Side-chain substitutions in a minibinder against ORF17

The target is the bacterial protein ORF17, or possibly one domain of it: MKKIYSYPSILTKENDGITVTFPNFKGCISCGYTFEEAIKNGKQALGLHINGLIEDNEVLSDPKEIKNIKLYENQKIEFIEVEIEE

The starting design is a 71-residue minibinder: QEDFPAKAPKFASFFAKSKKARKIVEKFAKIEGENEEEFVDDLYEVFKKENDDVDKEDVYKFAKIVLRNLQ

Predicted structure:
Amino acid sequence: MKKIYSYPSILTKENDGITVTFPNFKGCISCGYTFEEAIKNGKQALGLHINGLIEDNEVLSDPKEIKNIKLYENQKIEFIEVEIEE
Amino acid sequence: QEDFPAKAPKFASFFAKSKKARKIVEKFAKIEGENEEEFVDDLYEVFKKENDDVDKEDVYKFAKIVLRNLQ
């Protein structure tokens, strides 16, 4: 059975690219040269991270509420969806 | 030679598959204070052990991003 997970990501514009981080998953990080590439890479990273947690029988945290996410001027939020086979 | 943004998908994939790397991040998420060098060294040893092509400079960049997001 397939299940869809959606988590907020933070896109950070830096001098040499865009970094993607996830408030819910501190080690789930990716990058790209453009926002589109960073989002694509971030989706792959999120899917792998969630699969790893499920394989380890760990609890997935609920998506963090946007009001609890502090953003700086070079950042924006992008919700990223992944489909996981369970 | 590729710079870090081009290498990031490989780092993300390896990190996601490594329970040891996740446990290192969890360990340092509970610790306050200056522990950057220890975190980087621990993470680099895990990456190097499982990957021949890991550049320590890239691990430093990855680790600094993680540490900023722990706070």
């Amino acid at each position: 059975m397939k299940k869809i997970y959606s988590y907020p990501s933070i896109l950070t514009k830096e001098n040499d690219g865009i970094t993607v981080t996830f408030p819910n998953f501190k080690g789930c990080i990716s990058c790209g040269y453009t926002f589109e590439e960073a989002i694509k890479n971030g989706k792959q990273a999120l899917g792998l991270h969630i699969n790893g947690l499920i394989e380890d029988n760990e609890v997935l945290s609920d998506p963090k509420e946007i009001k609890n996410i502090k953003l700086y001027e070079n950042q924006k939020i992008e919700f990223i969806e992944v489909e996981i086979e369970e | 030679q590729e710079d870090f943004p081009a290498k990031a998908p490989k780092f993300a994939s390896f990190f996601a598959k490594s329970k040891k790397a996740r446990k290192i991040v969890e360990k340092f998420a509970k610790i306050e204070g200056e522990n950057e060098e220890e975190f980087v060294d621990d993470l680099y040893e895990v990456f190097k052990k499982e990957n021949d092509d890991v550049d320590k400079e890239d691990v430093y960049k990855f680790a600094k991003i993680v540490l900023r997001n722990l706070q």

All structures and outcomes here are computed predictions, and none is a laboratory measurement.

Round 1 makes the binder substitutions P5M and A29V, and the pair is computed to be favorable. In helix 1, P5 rests against target Y33, whereas the longer, flexible methionine also reaches target C31 and G32. In helix 2, A29 has no steady partner, but valine meets target K26. Added nonpolar contact is a plausible reason for the gain, although neither substitution can be credited separately. Both are carried forward in the current lead.

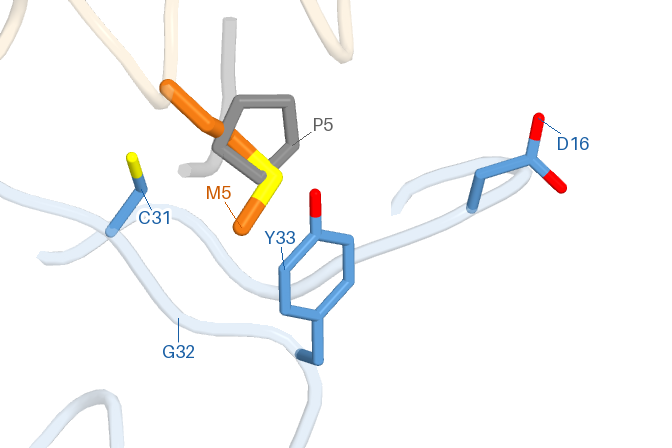
P5M with target D16, C31, G32 and Y33, showing the old side chain in gray, the new one in orange and target residues in blue. Here and below, any dashes link polar atoms that lie close in one sampled model; the description keeps to bonds found in a majority of the models.

Round 2 tries Q1Y, and the predicted effect is negative. The glutamine at the binder's N-terminus only grazes target D16. Tyrosine lies against target E14, D16 and G17 and hydrogen bonds to the backbone of I18. However, binder E2 now sits near the like charge of target D16, and binder N69 and Q71 lose hydrogen bonds, costs that may outweigh the new packing.

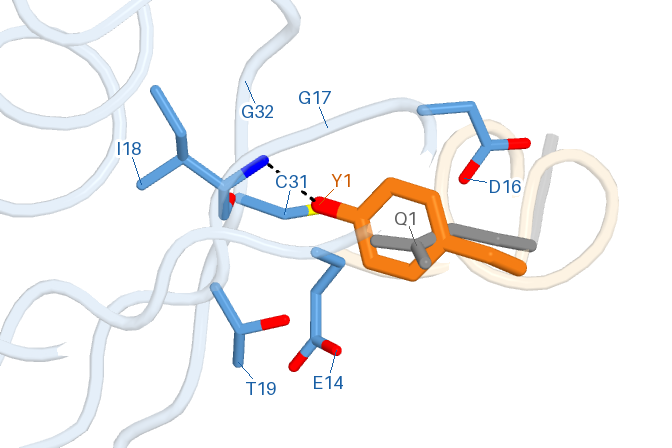
Q1Y with target E14, D16, G17 and I18.

In round 3, A12V, A16Q and N69Q together make predicted binding weaker. In helix 1, position 12 trades target A45 for I29, while Q16 keeps alanine's contact with target L48 and adds a hydrogen bond to H49. In helix 4, Q69 stays against target T21, but hydrogen bonds to the target's G27 backbone in place of T21, K26 and Q75. With so much changing, the cause cannot be assigned.

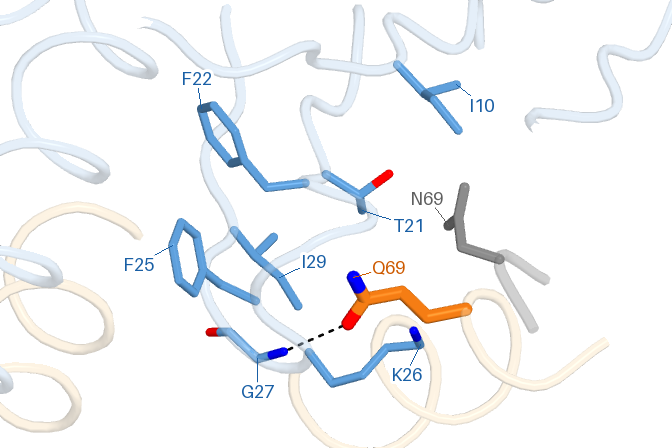
N69Q with target T21, K26 and G27.

Round 4 takes A12V alone, which is computed to be unfavorable. Alanine sits against target A45, and valine keeps that contact while adding target S30. Farther away, binder N69 and Q71 again lose hydrogen bonds. This suggests a close fit at position 12, where a branched side chain nudges the rest of the binder out of place.

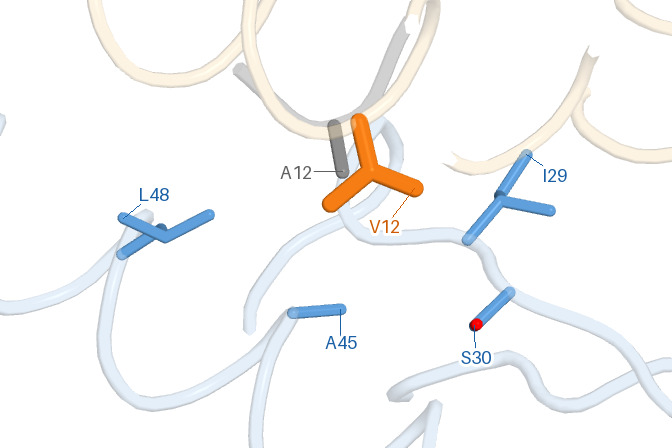
A12V with target I29, S30, A45 and L48.

Round 5 combines R22Q and R68K and is predicted to be severely damaging. In the current lead, R22 of helix 2 lies along target H49 and L53 and forms salt bridges with D56 and E58, while R68 of helix 4 pairs with target E14. The variant cannot be placed reliably on the target, so its contacts are unknown. Glutamine removes a charge and lysine shortens the reach of another, and either could matter at these acidic sites.

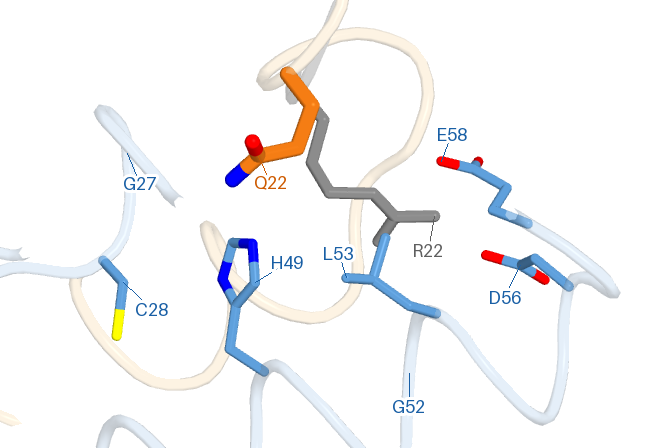
R22Q laid onto the earlier design's pose, with target H49, L53, D56 and E58.

Round 6 brings A12E, R22L and F62R, with a strongly negative predicted effect. Again, no dependable binding position emerges. A12 normally touches target A45, and binder F62 covers target G27 and I29, so charges are being introduced at largely nonpolar contacts. Leucine also cannot form the salt bridges of R22. Any of these mismatches could contribute.

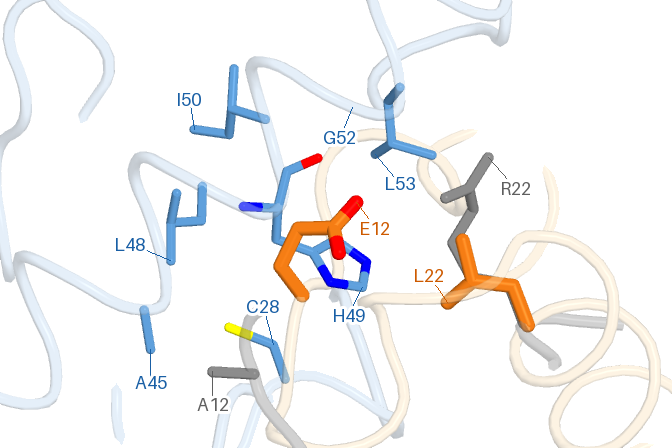
R22L and A12E laid onto the earlier design's pose, with target A45, L48, H49 and L53.

Round 7 alters helix 4 with V66I, N69Q and L70F, and predicted binding is stronger. V66 only brushes target K26 and I29, whereas the larger isoleucine settles against target G27. Q69 keeps the packing on target T21 and a hydrogen bond to K26, and now packs against that lysine, though asparagine's hydrogen bonds to T21 and Q75 are gone. Position 70 has no steady contact before or after. Binder A8 also gains contact with target S30 and C31, so the benefit may come from better seating overall. All three substitutions join the current lead.

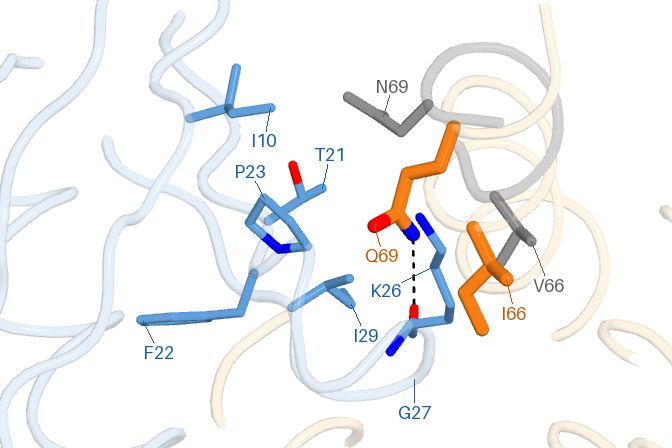
N69Q and V66I with target T21, K26, G27 and I29.

Round 8 pairs R68Y with Q69I and is computed to be highly unfavorable. Tyrosine gives up the salt bridge to target E14 and merely skims target T12, E14 and Y72. Isoleucine still touches target T21, but its side chain cannot hydrogen bond to the K26 backbone. This edge of the interface appears to need polar partners more than hydrophobic bulk.

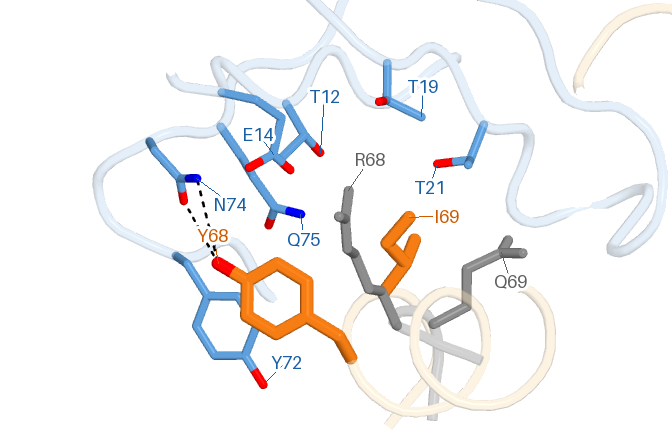
Q69I and R68Y with target T12, E14, T21 and Y72.

For round 9, A6M, P9Y and F15Y in helix 1 are predicted to be damaging. Position 6 loses its faint contact with target Y33, and position 9 moves from target N41 to Q44. Y15 meets target G27 and H49 just as phenylalanine does, with no new hydrogen bond for its hydroxyl. Binder A8 leaves target S30 and C31, suggesting that the larger side chains collectively disturb how the helix sits.

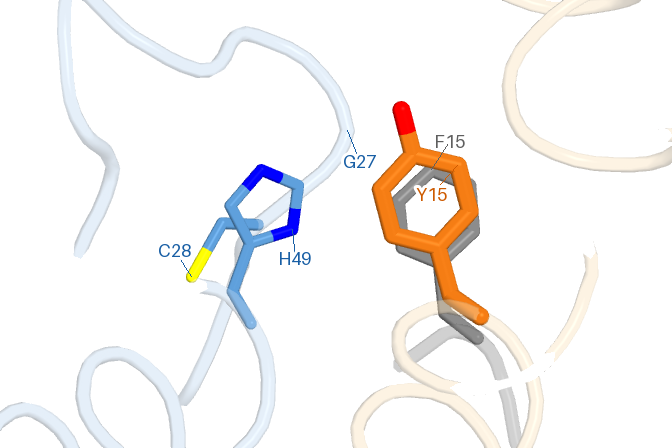
F15Y with target G27, C28 and H49.

Round 10 introduces D3Y and F62L, and predicted binding is much weaker. D3, in the N-terminal loop, hydrogen bonds to target Y33, whereas tyrosine finds no lasting partner. L62 retains the contact with target I29, but binder A8 loses target S30 and C31, and binder F15 loses target H49. A loosened helix 1 may explain the result, and either substitution could be responsible.

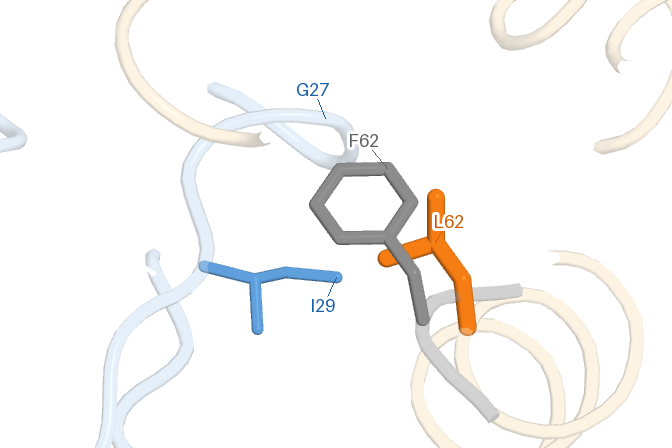
F62L with target G27 and I29.

With I66G and R68S in round 11, the predicted effect is strongly negative. Glycine loses the packing against target G27 and scarcely reaches I29, while serine has neither the length nor the charge to pair with target E14. Glycine also tends to destabilize helices, so helix 4 may lose rigidity as well as contacts.

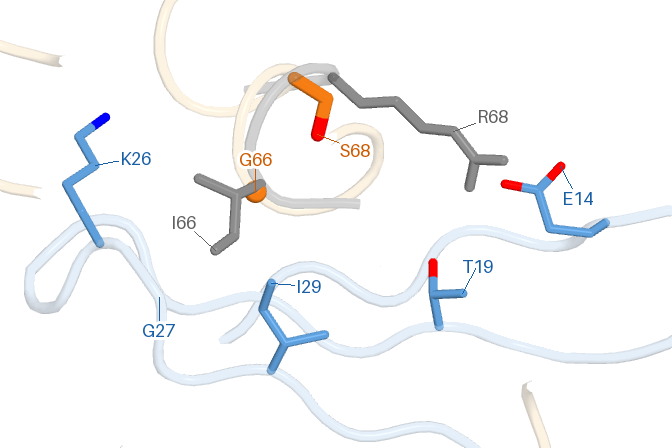
I66G and R68S with target E14, G27 and I29.

Round 12 makes the single substitution D3S, which is predicted to be advantageous. Serine gives up the hydrogen bond to target Y33 and only grazes that ring, while binder M5 gains contact with target D16. The hydrogen bond is evidently dispensable. A residue that is both small and uncharged may suit the acidic surroundings better, although the contacts do not settle this. D3S enters the current lead.

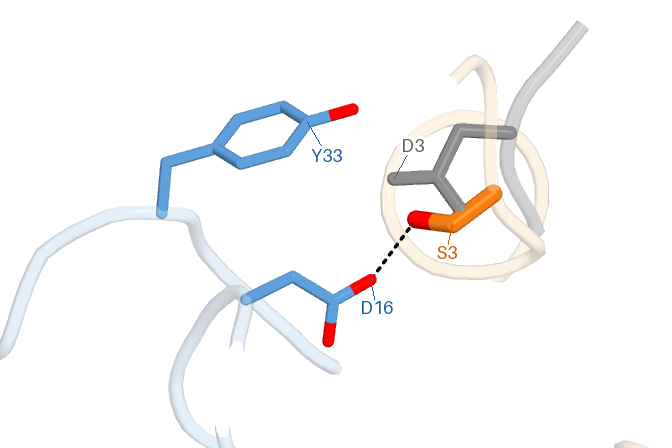
D3S with target D16 and Y33.

In round 13, M5K and S13W are computed to be very unfavorable. M5 nestles among target E14, D16, G17, C31 and Y33. Lysine keeps most of that packing and forms salt bridges with both acids, while W13 packs against target L48, which serine hardly reaches. These apparent gains do not explain the outcome. Stripping water from a charged lysine or accommodating a bulky tryptophan may cost more than the contacts return.

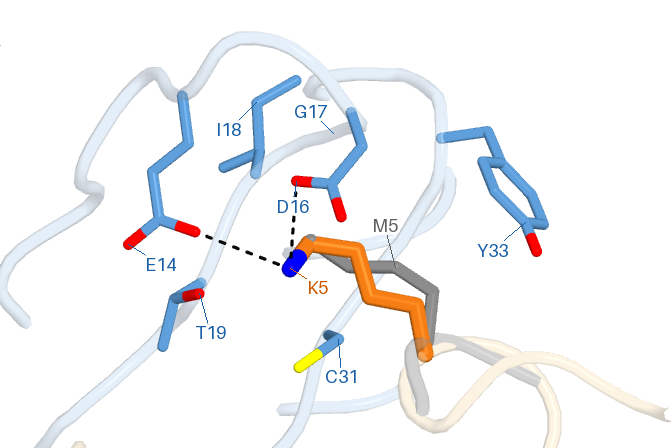
M5K with target E14, D16, G17, C31 and Y33.

Round 14 tests I65V, and predicted binding becomes far weaker. I65 in helix 4 spans target T19 and I29, but valine, one carbon smaller, reaches only I29. Binder F15 also loses target G27 and H49, and binder A8 loses target C31. Isoleucine's extra reach seems to help seat the binder against the target's strands.

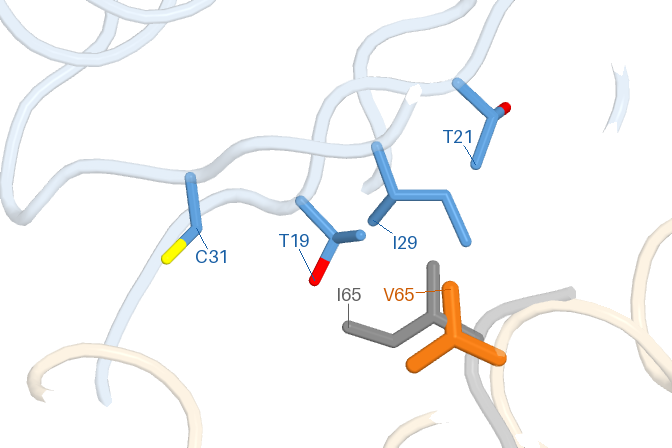
I65V with target T19, T21, I29 and C31.

Round 15 combines E26R, K64Q and I65V, and the predicted effect is negative. Binder E26 lies near the like charge of target E58, whereas arginine forms salt bridges with target D56 and E58. Position 64 has no steady contact in either form, and V65 again misses target T19. The setback is smaller than with I65V alone, perhaps because of the improved charge pairing, but E26R is not separated from K64Q.

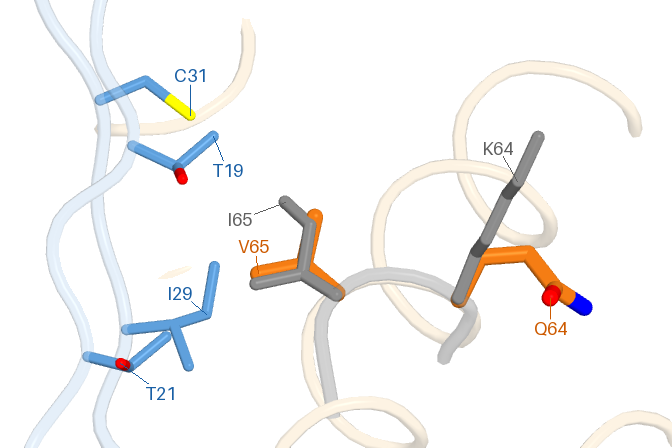
I65V and K64Q with target T19, T21, I29 and C31.

Round 16 applies A12V to the current lead, where it is predicted to be severely damaging. Valine touches target S30 instead of A45, while binder A8 loses target S30, F15 loses target H49 and R22 loses target L53. As in round 4, extra bulk at this position appears to disrupt contacts well beyond its own.

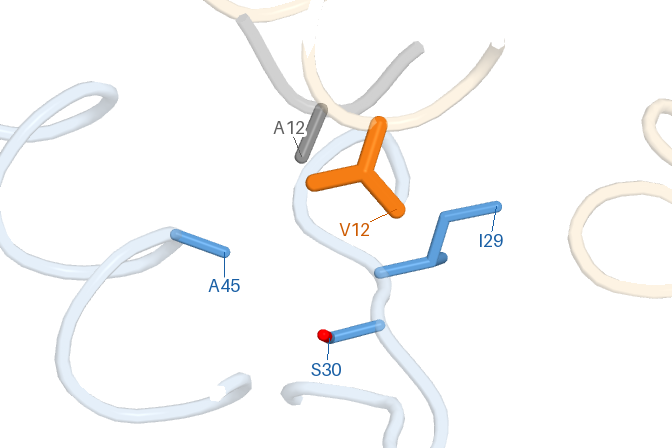
A12V with target I29, S30 and A45.

Round 17 places D58M in helix 4 and is computed to be highly unfavorable. Neither side chain makes steady contact with the target, so direct interactions offer no explanation. Contacts shift elsewhere, with binder A8 losing target C31 and binder I66 losing target K26. The aspartate may support the binder's own structure.

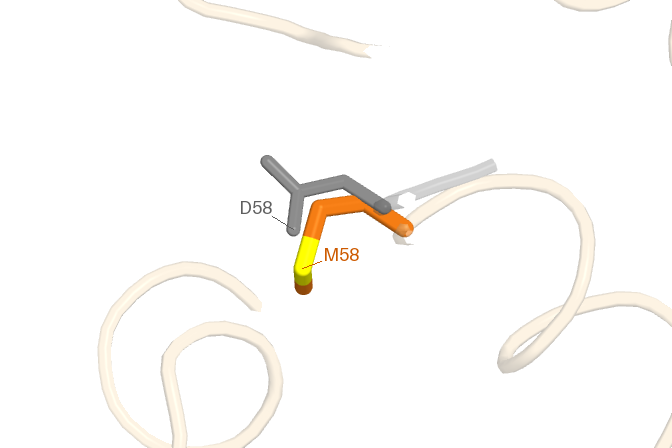
D58M, with no target residue close enough to be drawn.

The best design is therefore the lead from round 12, carrying D3S, P5M, A29V, V66I, N69Q and L70F. Its interface is modelled with confidence, and its predicted binding is much stronger than that of the starting design.

Its sequence is: QESFMAKAPKFASFFAKSKKARKIVEKFVKIEGENEEEFVDDLYEVFKKENDDVDKEDVYKFAKIILRQFQ

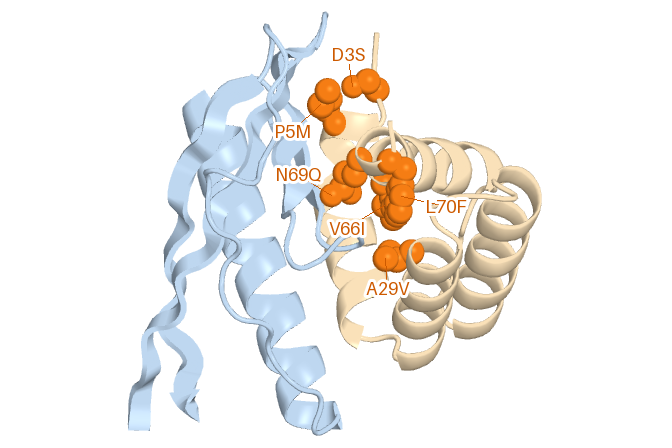
The final complex, with the target in pale blue, the binder in pale orange and side chains that differ from the start as orange spheres.

Against ORF17, the predictions favor closely fitted nonpolar contacts supported by two arginines. In helix 1, they favor methionine at 5 beside target C31 and Y33, small alanines at 8 and 12 against target S30 and A45, and an aromatic ring at 15 over target G27 and H49. In helix 2, V25 and V29 pack against target K26, and R22 pairs with target D56 and E58. In helix 4, F62, I65 and I66 cover the surface formed by target T19, K26, G27 and I29, while R68 pairs with target E14 and Q69 hydrogen bonds to the target's K26 backbone.

The predictions also favor a small, neutral serine at binder position 3 and keeping aspartate at 58. They argue against enlarging position 12, shortening position 65 or placing tyrosine at position 1. On the evidence of combined substitutions, they also disfavor replacing either arginine or putting charges at positions 5, 12 and 62. An added contact is unlikely to improve predicted binding if it unsettles those already in place.